The starting design is an antibody Fv, a pair of heavy-chain and light-chain variable domains, modelled against a helix-turn-helix transcriptional regulator from Betaproteobacteria. It sits across the target's helices and the loops between them.

Target sequence: MPPSIKPSDAQQRFASNMRRIRLAKNLTQEKVAEAADLHVNYISSVERAKRNISIRNIERIAIALDVPMSVLLMDEQEAQHTPAPLPASNPSKGP

Starting design: VH: QVQLQQSGPRLVRPSQTLSLTCAISGDSVSTIYSRWSWIRQSPSRGLEWLGRTHYLSKWHNEYAVSVKSRITVNPDTSRNQFTLQLNSVTPEDTALYYCARTENFSLSSGFFYWGQGTLVTVSS VL: QSALTQPASVSGSPGQSITISCTGTSSDGKINEFVTWYQQHPDKAPKVLLYYVNRRPSGVSSRFSGSKSGNTASLTISGLQAEDQADYHCSSPGSGGTTVFGGGTKLTVL

Predicted starting complex, target first:
């Protein structure tokens, strides 16, 4: 197995979504850890993208946050639903 | 599908304990996919979430700050139900009481299933 | 004081569009992407109208739409109809895994 040198995009996406949702629900890392039956150091490490989290632990965290697992893996652009103002029409567009 | 049936007394004297039961059909009180809440409604306070019980590896409870010192919500797996116990009631606890279910693993934290409601009067 | 602030009443004529606001009041009542809207007719339990800001459950008319900007969520009802006369409530996650509701808005169809 080659050594891991950096968090994957999946680990970074999960960490970002988890932190956003936890803060939106007014929950501490300690509260999430208690609800998920995980150590708070594990939760902290996951939110810093330092852990390759198992699908079972994704489920436990999703339940603790009261969201679908899919929300924790969402694309960052999909999580930002407010449309940006459209730029001026691009004149190169055509069939 | 999921149905919630409430029972309990409709008149309670001040200082007594209000006890209500919510029987569940079409789901298990111990499923990790559901959370079980009590909500009350009065003209002066509107809808007020009181507390919840749910199972994830063990039983968890959360209570609204306004009633936290007086409330208990308990599951009963053998009868597939959950109960509300509100101690030391006053006339301000007079309200329409609902049990309700939130579905876990959902984008919604909304209450899609409600019991029929129980109007509880606290009066001498 | 409700953790979420709604206008006490709103009115409109059939065919018009109306908007009901729901604003967070404190750190214990904030509006975020998990805001939920309920419709409640007299003597009935509330019914989920919108969740996750603007998602409609099956069977809810597309006349109902939601939006959010900052600490305020909005429910818009277009093409107002007589049966829309009801109470409307918002909810959001509260502190420590709790749930908070707005004070409710009575909609009168003129």
């Amino acid at each position: 197995m080659p050594p891991s040198i950096k968090p994957s995009d999946a680990q970074q996406r999960f960490a970002s979504n988890m932190r956003r949702i936890r803060l939106a629900k007014n929950l501490t890392q300690e509260k999430v850890a208690e609800a998920a039956d995980l150590h708070v150091n594990y939760i902290s490490s996951v939110e810093r993208a330092k852990r390759n989290i198992s699908i079972r632990n994704i489920e436990r965290i999703a339940i603790a946050l009261d969201v679908p697992m899919s929300v924790l893996l969402m694309d960052e652009q999909e999580a930002q639903h407010t449309p940006a103002p459209l730029p001026a029409s691009n004149p190169s567009k055509g069939p | 599908q999921v149905q919630l049936q409430q029972s309990g007394p409709r008149l309670v004297r001040p200082s007594q304990t209000l006890s209500l039961t919510c029987a569940i059909s079409g789901d298990s009180v111990s499923t990790i996919y559901s959370r079980w809440s009590w909500i009350r409604q009065s003209p002066s306070r509107g809808l007020e979430w009181l507390g919840r019980t749910h199972y994830l590896s063990k039983w968890h409870n959360e209570y609204a700050v306004s009633v936290k010192s007086r409330i208990t919500v308990n599951p009963d797996t053998s009868r597939n139900q959950f109960t509300l116990q509100l101690n030391s009631v006053t006339p301000e606890d007079t309200a329409l009481y609902y049990c309700a279910r939130t579905e876990n693993f959902s984008l919604s934290s909304g209450f899609f299933y409600w019991g029929q409601g129980t109007l509880v009067t606290v009066s001498s | 004081q409700s953790a979420l602030t709604q206008p006490a009443s709103v009115s409109g004529s059939p065919g018009q569009s109306i908007t009901i606001s729901c604003t967070g009041t404190s750190s214990d009542g904030k509006i975020n992407e998990f805001v939920t809207w309920y419709q409640q007719h007299p003597d009935k339990a509330p019914k989920v109208l919108l969740y996750y800001v603007n998602r409609r459950p099956s069977g809810v008319s597309s006349r109902f739409s939601g939006s959010k900007s900052g600490n305020t969520a909005s429910l818009t009802i277009s093409g107002l109809q007589a049966e829309d006369q009801a109470d409307y409530h918002c909810s959001s996650p509260g502190s420590g895994g709790t749930t908070v509701f707005g004070g409710g808005t009575k909609l009168t169809v003129l």

Residues are numbered sequentially along each chain, not by an antibody scheme. The heavy chain covers the area around target I63 and D66 with its three binding loops, CDR-H1, H2 and H3. The light chain lies along the stretch from target R20 to N26, where light-chain E33 forms a salt bridge with R20.

Nothing here is measured: the structures and binding outcomes are all computed predictions. In each round, a script makes one swap in the parent, meaning the best design so far.

Round 1 is light-chain F34→L. This CDR-L1 phenylalanine nestles against target I21, A24, K25 and V67. The swap pushes predicted binding downward, and the parent stays. The variant can't be placed on the target with confidence, so the leucine's contacts are unknown. Plausibly, a smaller side chain cannot span the patch that the ring covers.

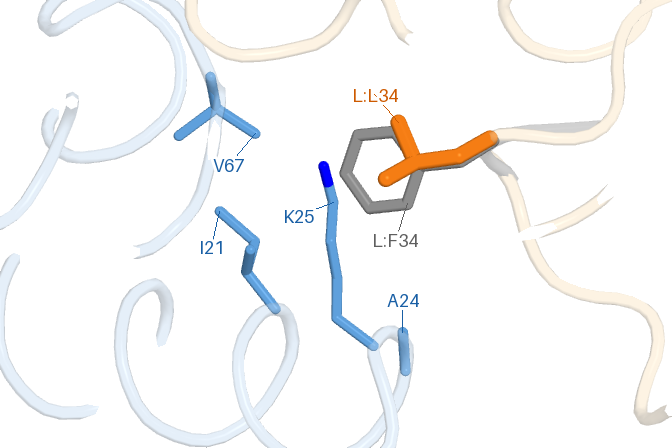
Light-chain F34→L near target I21, A24, K25 and V67, with the variant laid onto the parent's pose (old side chain gray, new one orange, target residues blue). Only one of the repeated predictions is pictured each time, with dashes for its possible hydrogen bonds; the discussion ignores those that don't recur across predictions.

Round 2 tries heavy-chain F105→M in CDR-H3, where the ring rests on target E59, A62, I63 and M69. With methionine installed, the design is predicted to be a superior binder and becomes the parent. The pose shifts, and methionine keeps the packing against A62, I63 and M69 while its backbone hydrogen-bonds to target D66. A flexible side chain may let the loop settle in a way the ring does not.

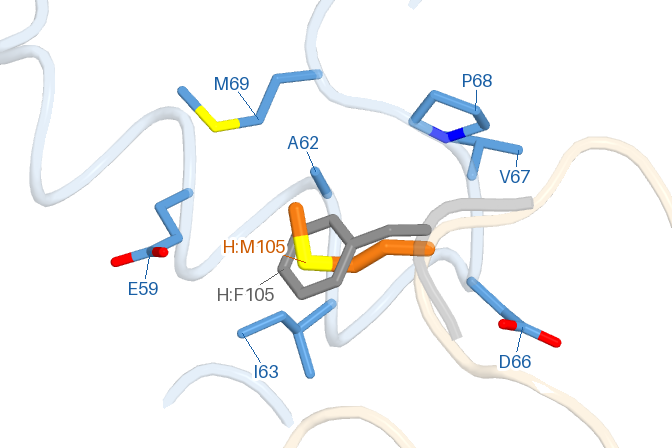
Heavy-chain F105→M near target A62, I63, D66 and M69, with the old binder laid onto the new pose.

Round 3 is heavy-chain R35→N. This CDR-H1 arginine lies against target D66 and hydrogen-bonds to the backbone of target I63. With asparagine, the modelled complex seems more loosely bound, so arginine stays. The new residue only grazes D66, and heavy-chain I32 and H60 lose their packing on target I63 and A35, respectively. Asparagine probably lacks the reach and positive charge that suit this acidic spot.

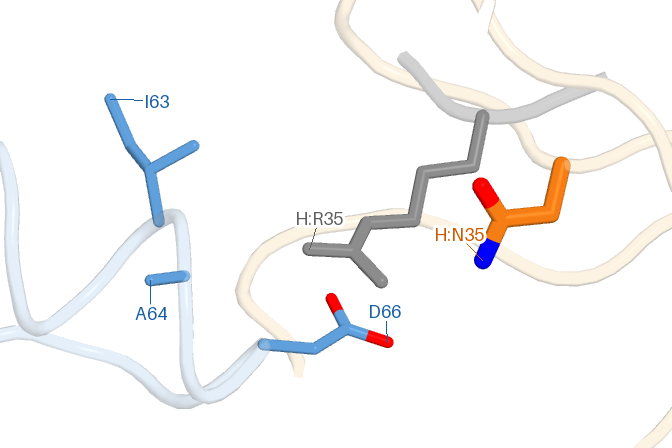
Heavy-chain R35→N beside target I63, A64 and D66.

In round 4, heavy-chain L107→H replaces a CDR-H3 leucine that leans on target P68 and V71. The computed effect on binding is favorable, and the swap is carried forward. Histidine itself hardly meets P68, but the pose moves and heavy-chain N104 comes to rest against target V67. The benefit may lie in how the rest of the loop now sits.

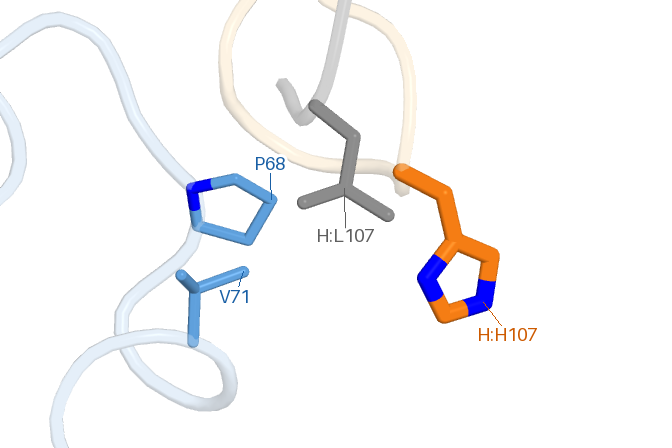
Heavy-chain L107→H beside target P68 and V71.

Round 5 brings heavy-chain K58→R in CDR-H2, where lysine forms a salt bridge with target E34. The variant is predicted to preserve affinity, and the parent is unchanged. Arginine bridges to target D37 instead and hydrogen-bonds to the backbone of E34. Trading one acidic partner for another looks like an even exchange.

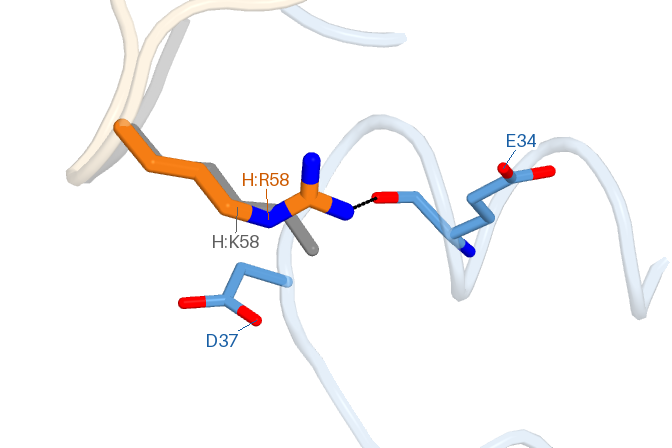
Heavy-chain K58→R near target E34 and D37, with the old binder laid onto the new pose.

Round 6 is heavy-chain T31→N, at a CDR-H1 position with no stable contact to the target. Predicted binding rises, and this variant becomes the parent. Asparagine makes no lasting contact either, so the contacts don't explain the gain.

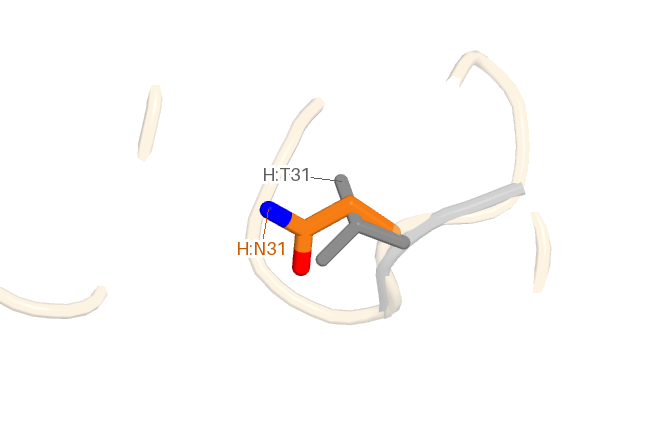
Heavy-chain T31→N, with the old binder laid onto the new pose and no target residue near enough to draw.

Round 7 tries heavy-chain H107→P. In the current parent, the histidine just brushes target D66, V67 and P68. The swap pushes modelled binding downward, so histidine remains. The pose shifts, leaving proline in faint contact with target P68 and L86. Proline restricts the backbone and may disturb a loop shape that histidine allows.

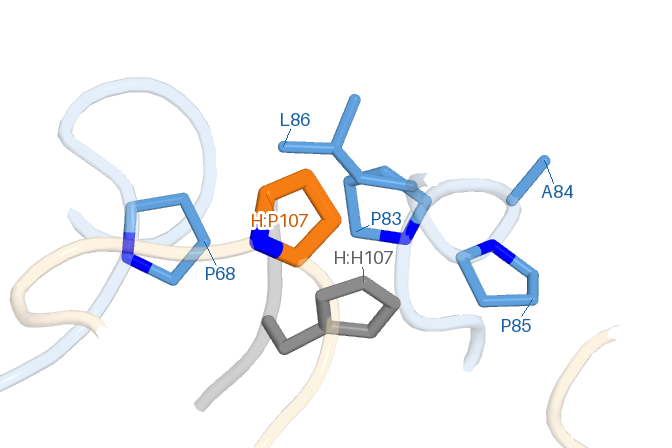
Heavy-chain H107→P with target P68 and the stretch from P83 to L86.

Round 8 is heavy-chain N104→W. This CDR-H3 asparagine hydrogen-bonds to target D66 and sits against both D66 and V67. With tryptophan installed, the design is predicted to be a far inferior binder, and it is set aside.

Tryptophan spreads over target A62, I63 and D66 through M69, hydrogen-bonding to the backbones of A62 and V67. The pose changes too: light-chain R55 gains a hydrogen bond to the backbone of target P83, while heavy-chain L56 comes off target R60. The bulky ring may win its contacts at the expense of the overall fit.

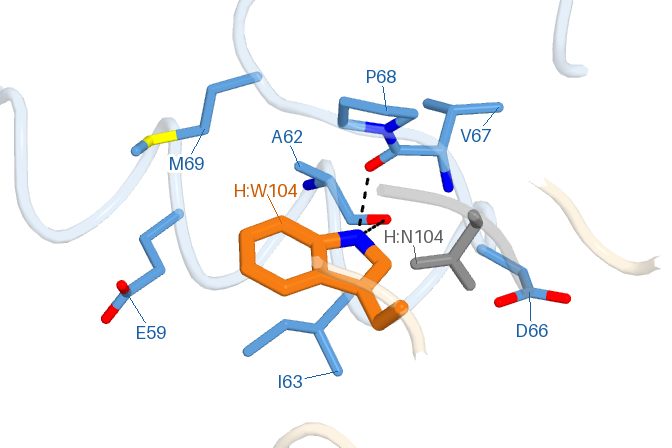
Heavy-chain N104→W among target A62, I63, D66, V67, P68 and M69.

Round 9 tests heavy-chain N104→D, replacing the same asparagine at target D66 and V67. The computed complex seems more loosely bound, and the parent keeps asparagine. The pose shifts, and aspartate finds no stable partner. The two side chains are nearly the same size, which points to chemistry: aspartate gives up the amide's hydrogen-bond donor and is probably repelled by D66.

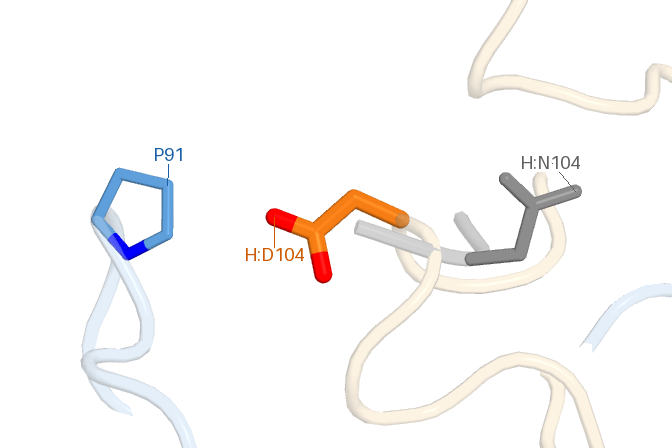
Heavy-chain N104→D with target P91, the old binder laid onto the new pose.

Round 10 is heavy-chain M105→K. In this parent, the methionine only skims target P68. The predicted effect on binding is neutral, and methionine stays. Lysine skims P68 in the same way, suggesting that the position is now exposed enough to accept a flexible side chain with or without a charge.

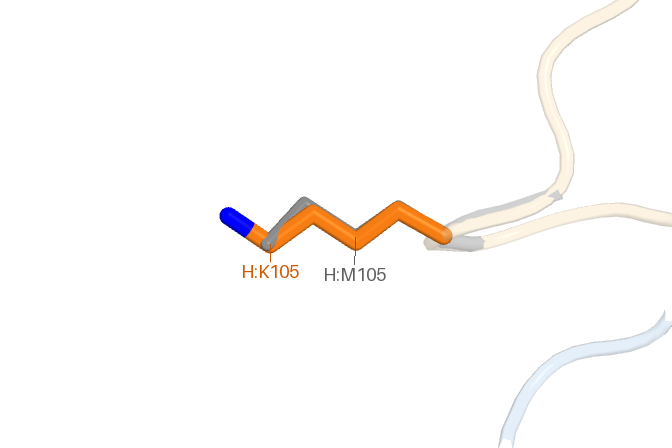
Heavy-chain M105→K, with the old binder laid onto the new pose and no target residue within drawing range.

Round 11 moves to CDR-L3 with light-chain P93→V. The proline rests against target K25, and its backbone hydrogen-bonds to target N26. The variant is computed to be affinity-preserving and is not carried forward. Valine still meets K25, and in the shifted pose light-chain G96 gains a backbone hydrogen bond to it. Meanwhile, heavy-chain E62 loses its salt bridge to target K31, and light-chain N32 lets go of target A24. The gains and losses may roughly cancel.

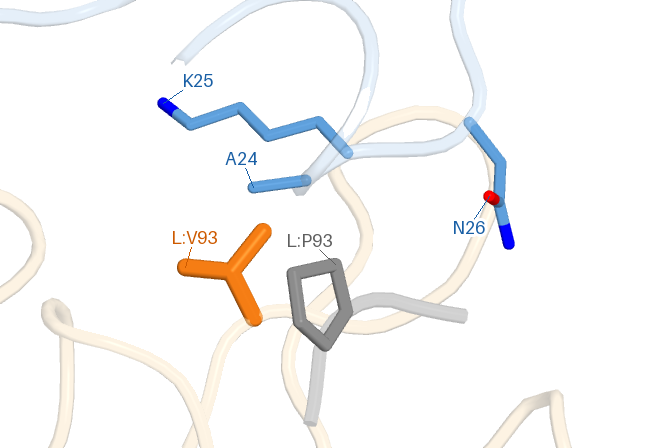
Light-chain P93→V beside target A24, K25 and N26.

In round 12, heavy-chain S106→L replaces a CDR-H3 serine in glancing contact with target P68. Expected binding stays level, so the parent stands. Leucine touches P68 just as lightly, although heavy-chain S108 picks up packing against target V67. The larger hydrophobic side chain apparently finds little to bury itself against.

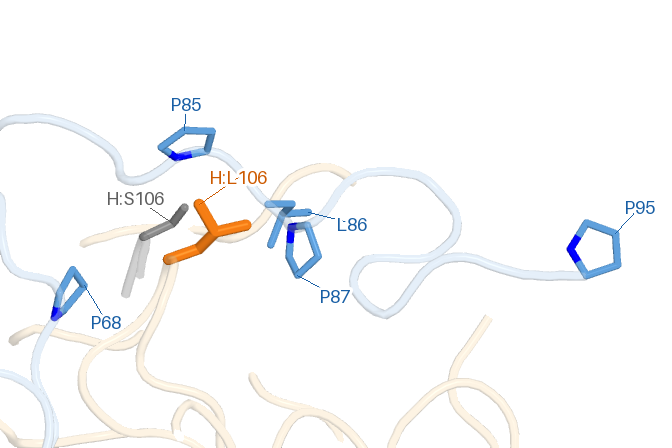
Heavy-chain S106→L with target P68, P85, L86, P87 and P95.

Round 13 is heavy-chain H60→Y. This CDR-H2 histidine lies on target E34 and A35 and hydrogen-bonds to E34. The swap pushes predicted binding downward, and histidine is retained. Tyrosine keeps the packing but bonds to the backbone of E34 instead. Light-chain R55 gains contact with target T82, while heavy-chain S57 loses its hydrogen bond to target R60 and heavy-chain K58 loses its salt bridge to E34. The larger ring likely unsettles its neighbors' polar contacts.

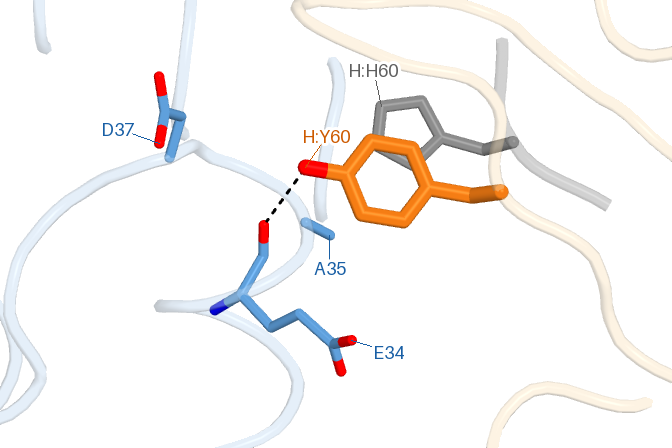
Heavy-chain H60→Y beside target E34, A35 and D37.

Round 14 tries heavy-chain F112→Y, at a CDR-H3 phenylalanine with no consistent target contact. With tyrosine installed, the design is predicted to be an equivalent binder, and the parent is unchanged. The pose shifts and tyrosine meets target P91. That residue lies in the proline-rich tail, which may be too mobile to offer much grip.

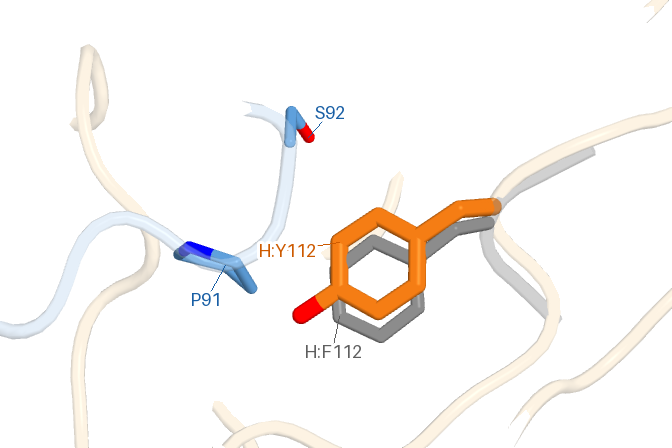
Heavy-chain F112→Y near target P91 and S92, with the old binder laid onto the new pose.

Round 15 is heavy-chain H54→W in CDR-H2, where histidine has no lasting contact with the target. With tryptophan, the modelled complex seems more tightly bound, and the variant becomes the parent. The new ring packs against target A35 and I63. It probably reaches across a gap that histidine cannot, covering hydrophobic surface on two helices.

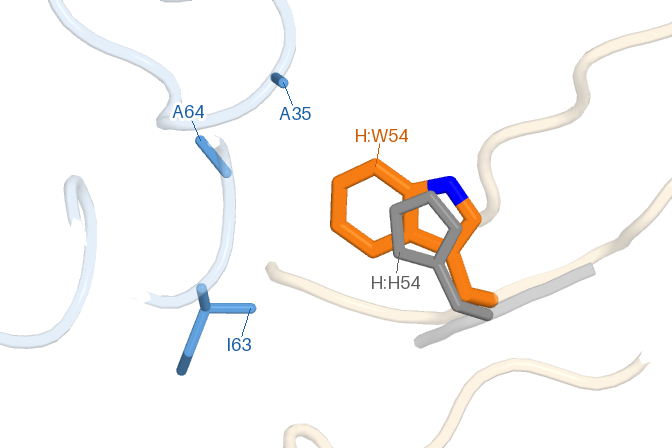
Heavy-chain H54→W beside target A35, I63 and A64.

Round 16 brings heavy-chain F111→M, at a CDR-H3 residue that does not steadily engage the target. The computed effect on binding is neutral, and phenylalanine stays. Methionine doesn't engage the target either, which is presumably why the swap matters so little.

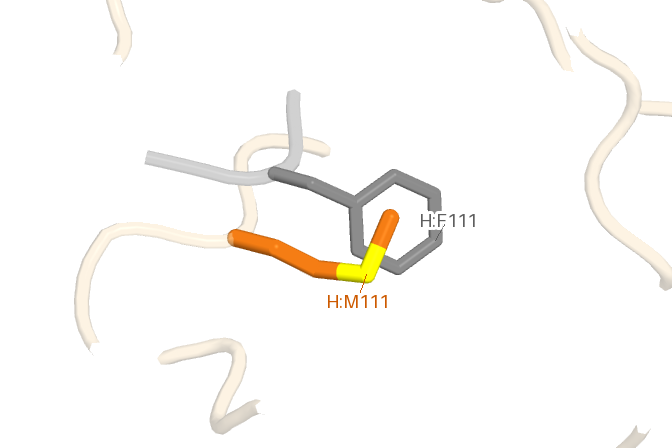
Heavy-chain F111→M, with no target residue close enough to show.

Round 17 applies heavy-chain F112→Y to the parent that now carries heavy-chain W54. The phenylalanine still has no regular partner on the target. The variant is predicted to preserve affinity and is not adopted. This time tyrosine makes no stable contact, which suggests that its earlier meeting with target P91 is incidental.

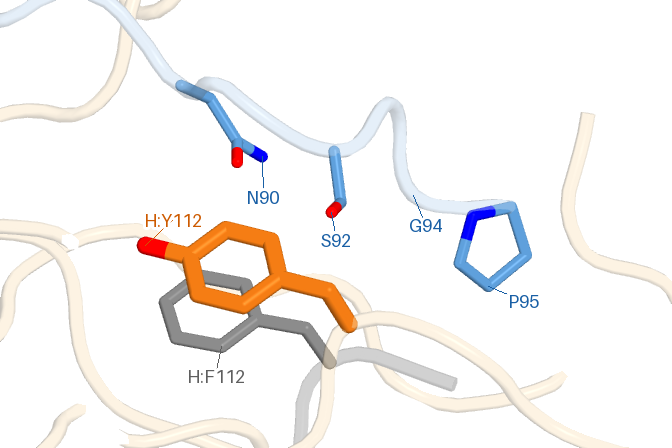
Heavy-chain F112→Y with target N90, S92, G94 and P95.

Round 18 is light-chain F34→A, replacing the ring that covers target I21, A24, K25 and V67. Predicted binding drops, and the parent keeps phenylalanine. Alanine reaches only K25. Elsewhere, heavy-chain W54 loses its packing on target I63, and light-chain G94 loses its backbone hydrogen bond to target N26. Together with the leucine result, this suggests that the ring both fills its own patch and helps seat the wider interface.

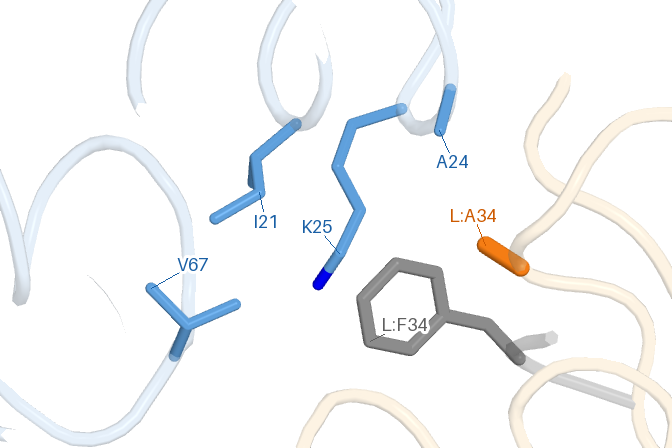
Light-chain F34→A beside target I21, A24, K25 and V67.

The best design of the series is the round 15 variant, carrying heavy-chain T31→N/H54→W/F105→M/L107→H. It ranks far above the start in predicted binding, and its interface is modelled with confidence.

Final design: VH: QVQLQQSGPRLVRPSQTLSLTCAISGDSVSNIYSRWSWIRQSPSRGLEWLGRTWYLSKWHNEYAVSVKSRITVNPDTSRNQFTLQLNSVTPEDTALYYCARTENMSHSSGFFYWGQGTLVTVSS VL: QSALTQPASVSGSPGQSITISCTGTSSDGKINEFVTWYQQHPDKAPKVLLYYVNRRPSGVSSRFSGSKSGNTASLTISGLQAEDQADYHCSSPGSGGTTVFGGGTKLTVL

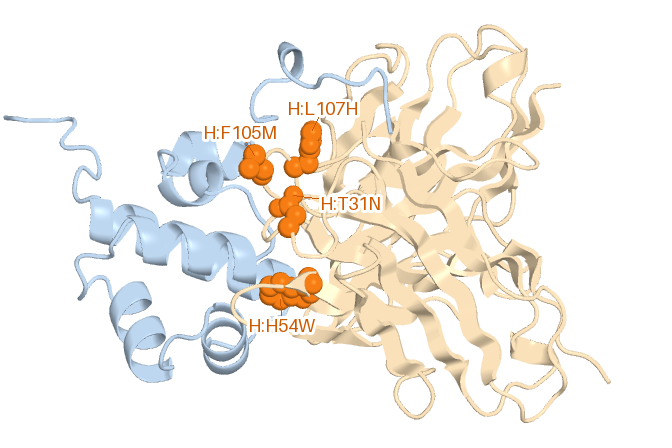
The whole final complex, with the target in pale blue, the binder in pale orange and the side chains that differ from the start as orange spheres.

So what does this target want from a binder? The predictions favor large aromatic side chains on two hydrophobic patches: light-chain F34 over target I21, A24, K25 and V67, and heavy-chain W54 over target A35 and I63. Around target D66, they favor a long, positive side chain at heavy-chain 35 and a small, neutral hydrogen-bond donor at heavy-chain 104. Near target E34 and D37, they favor histidine at heavy-chain 60, with either lysine or arginine at heavy-chain 58.

Away from those anchors, the preferences seem less tied to direct contact. Heavy-chain 105 does well with flexible methionine or lysine, 107 with histidine, and 31 with asparagine. The swaps tried at heavy-chain 106, 111 and 112 and at light-chain 93 make little predicted difference.

The predictions argue against shrinking light-chain F34 or heavy-chain R35, and against heavy-chain swaps that put bulk or negative charge at 104, tyrosine at 60 or proline at 107. Extra size appears to pay where it fills a gap and leaves the surrounding contacts in place.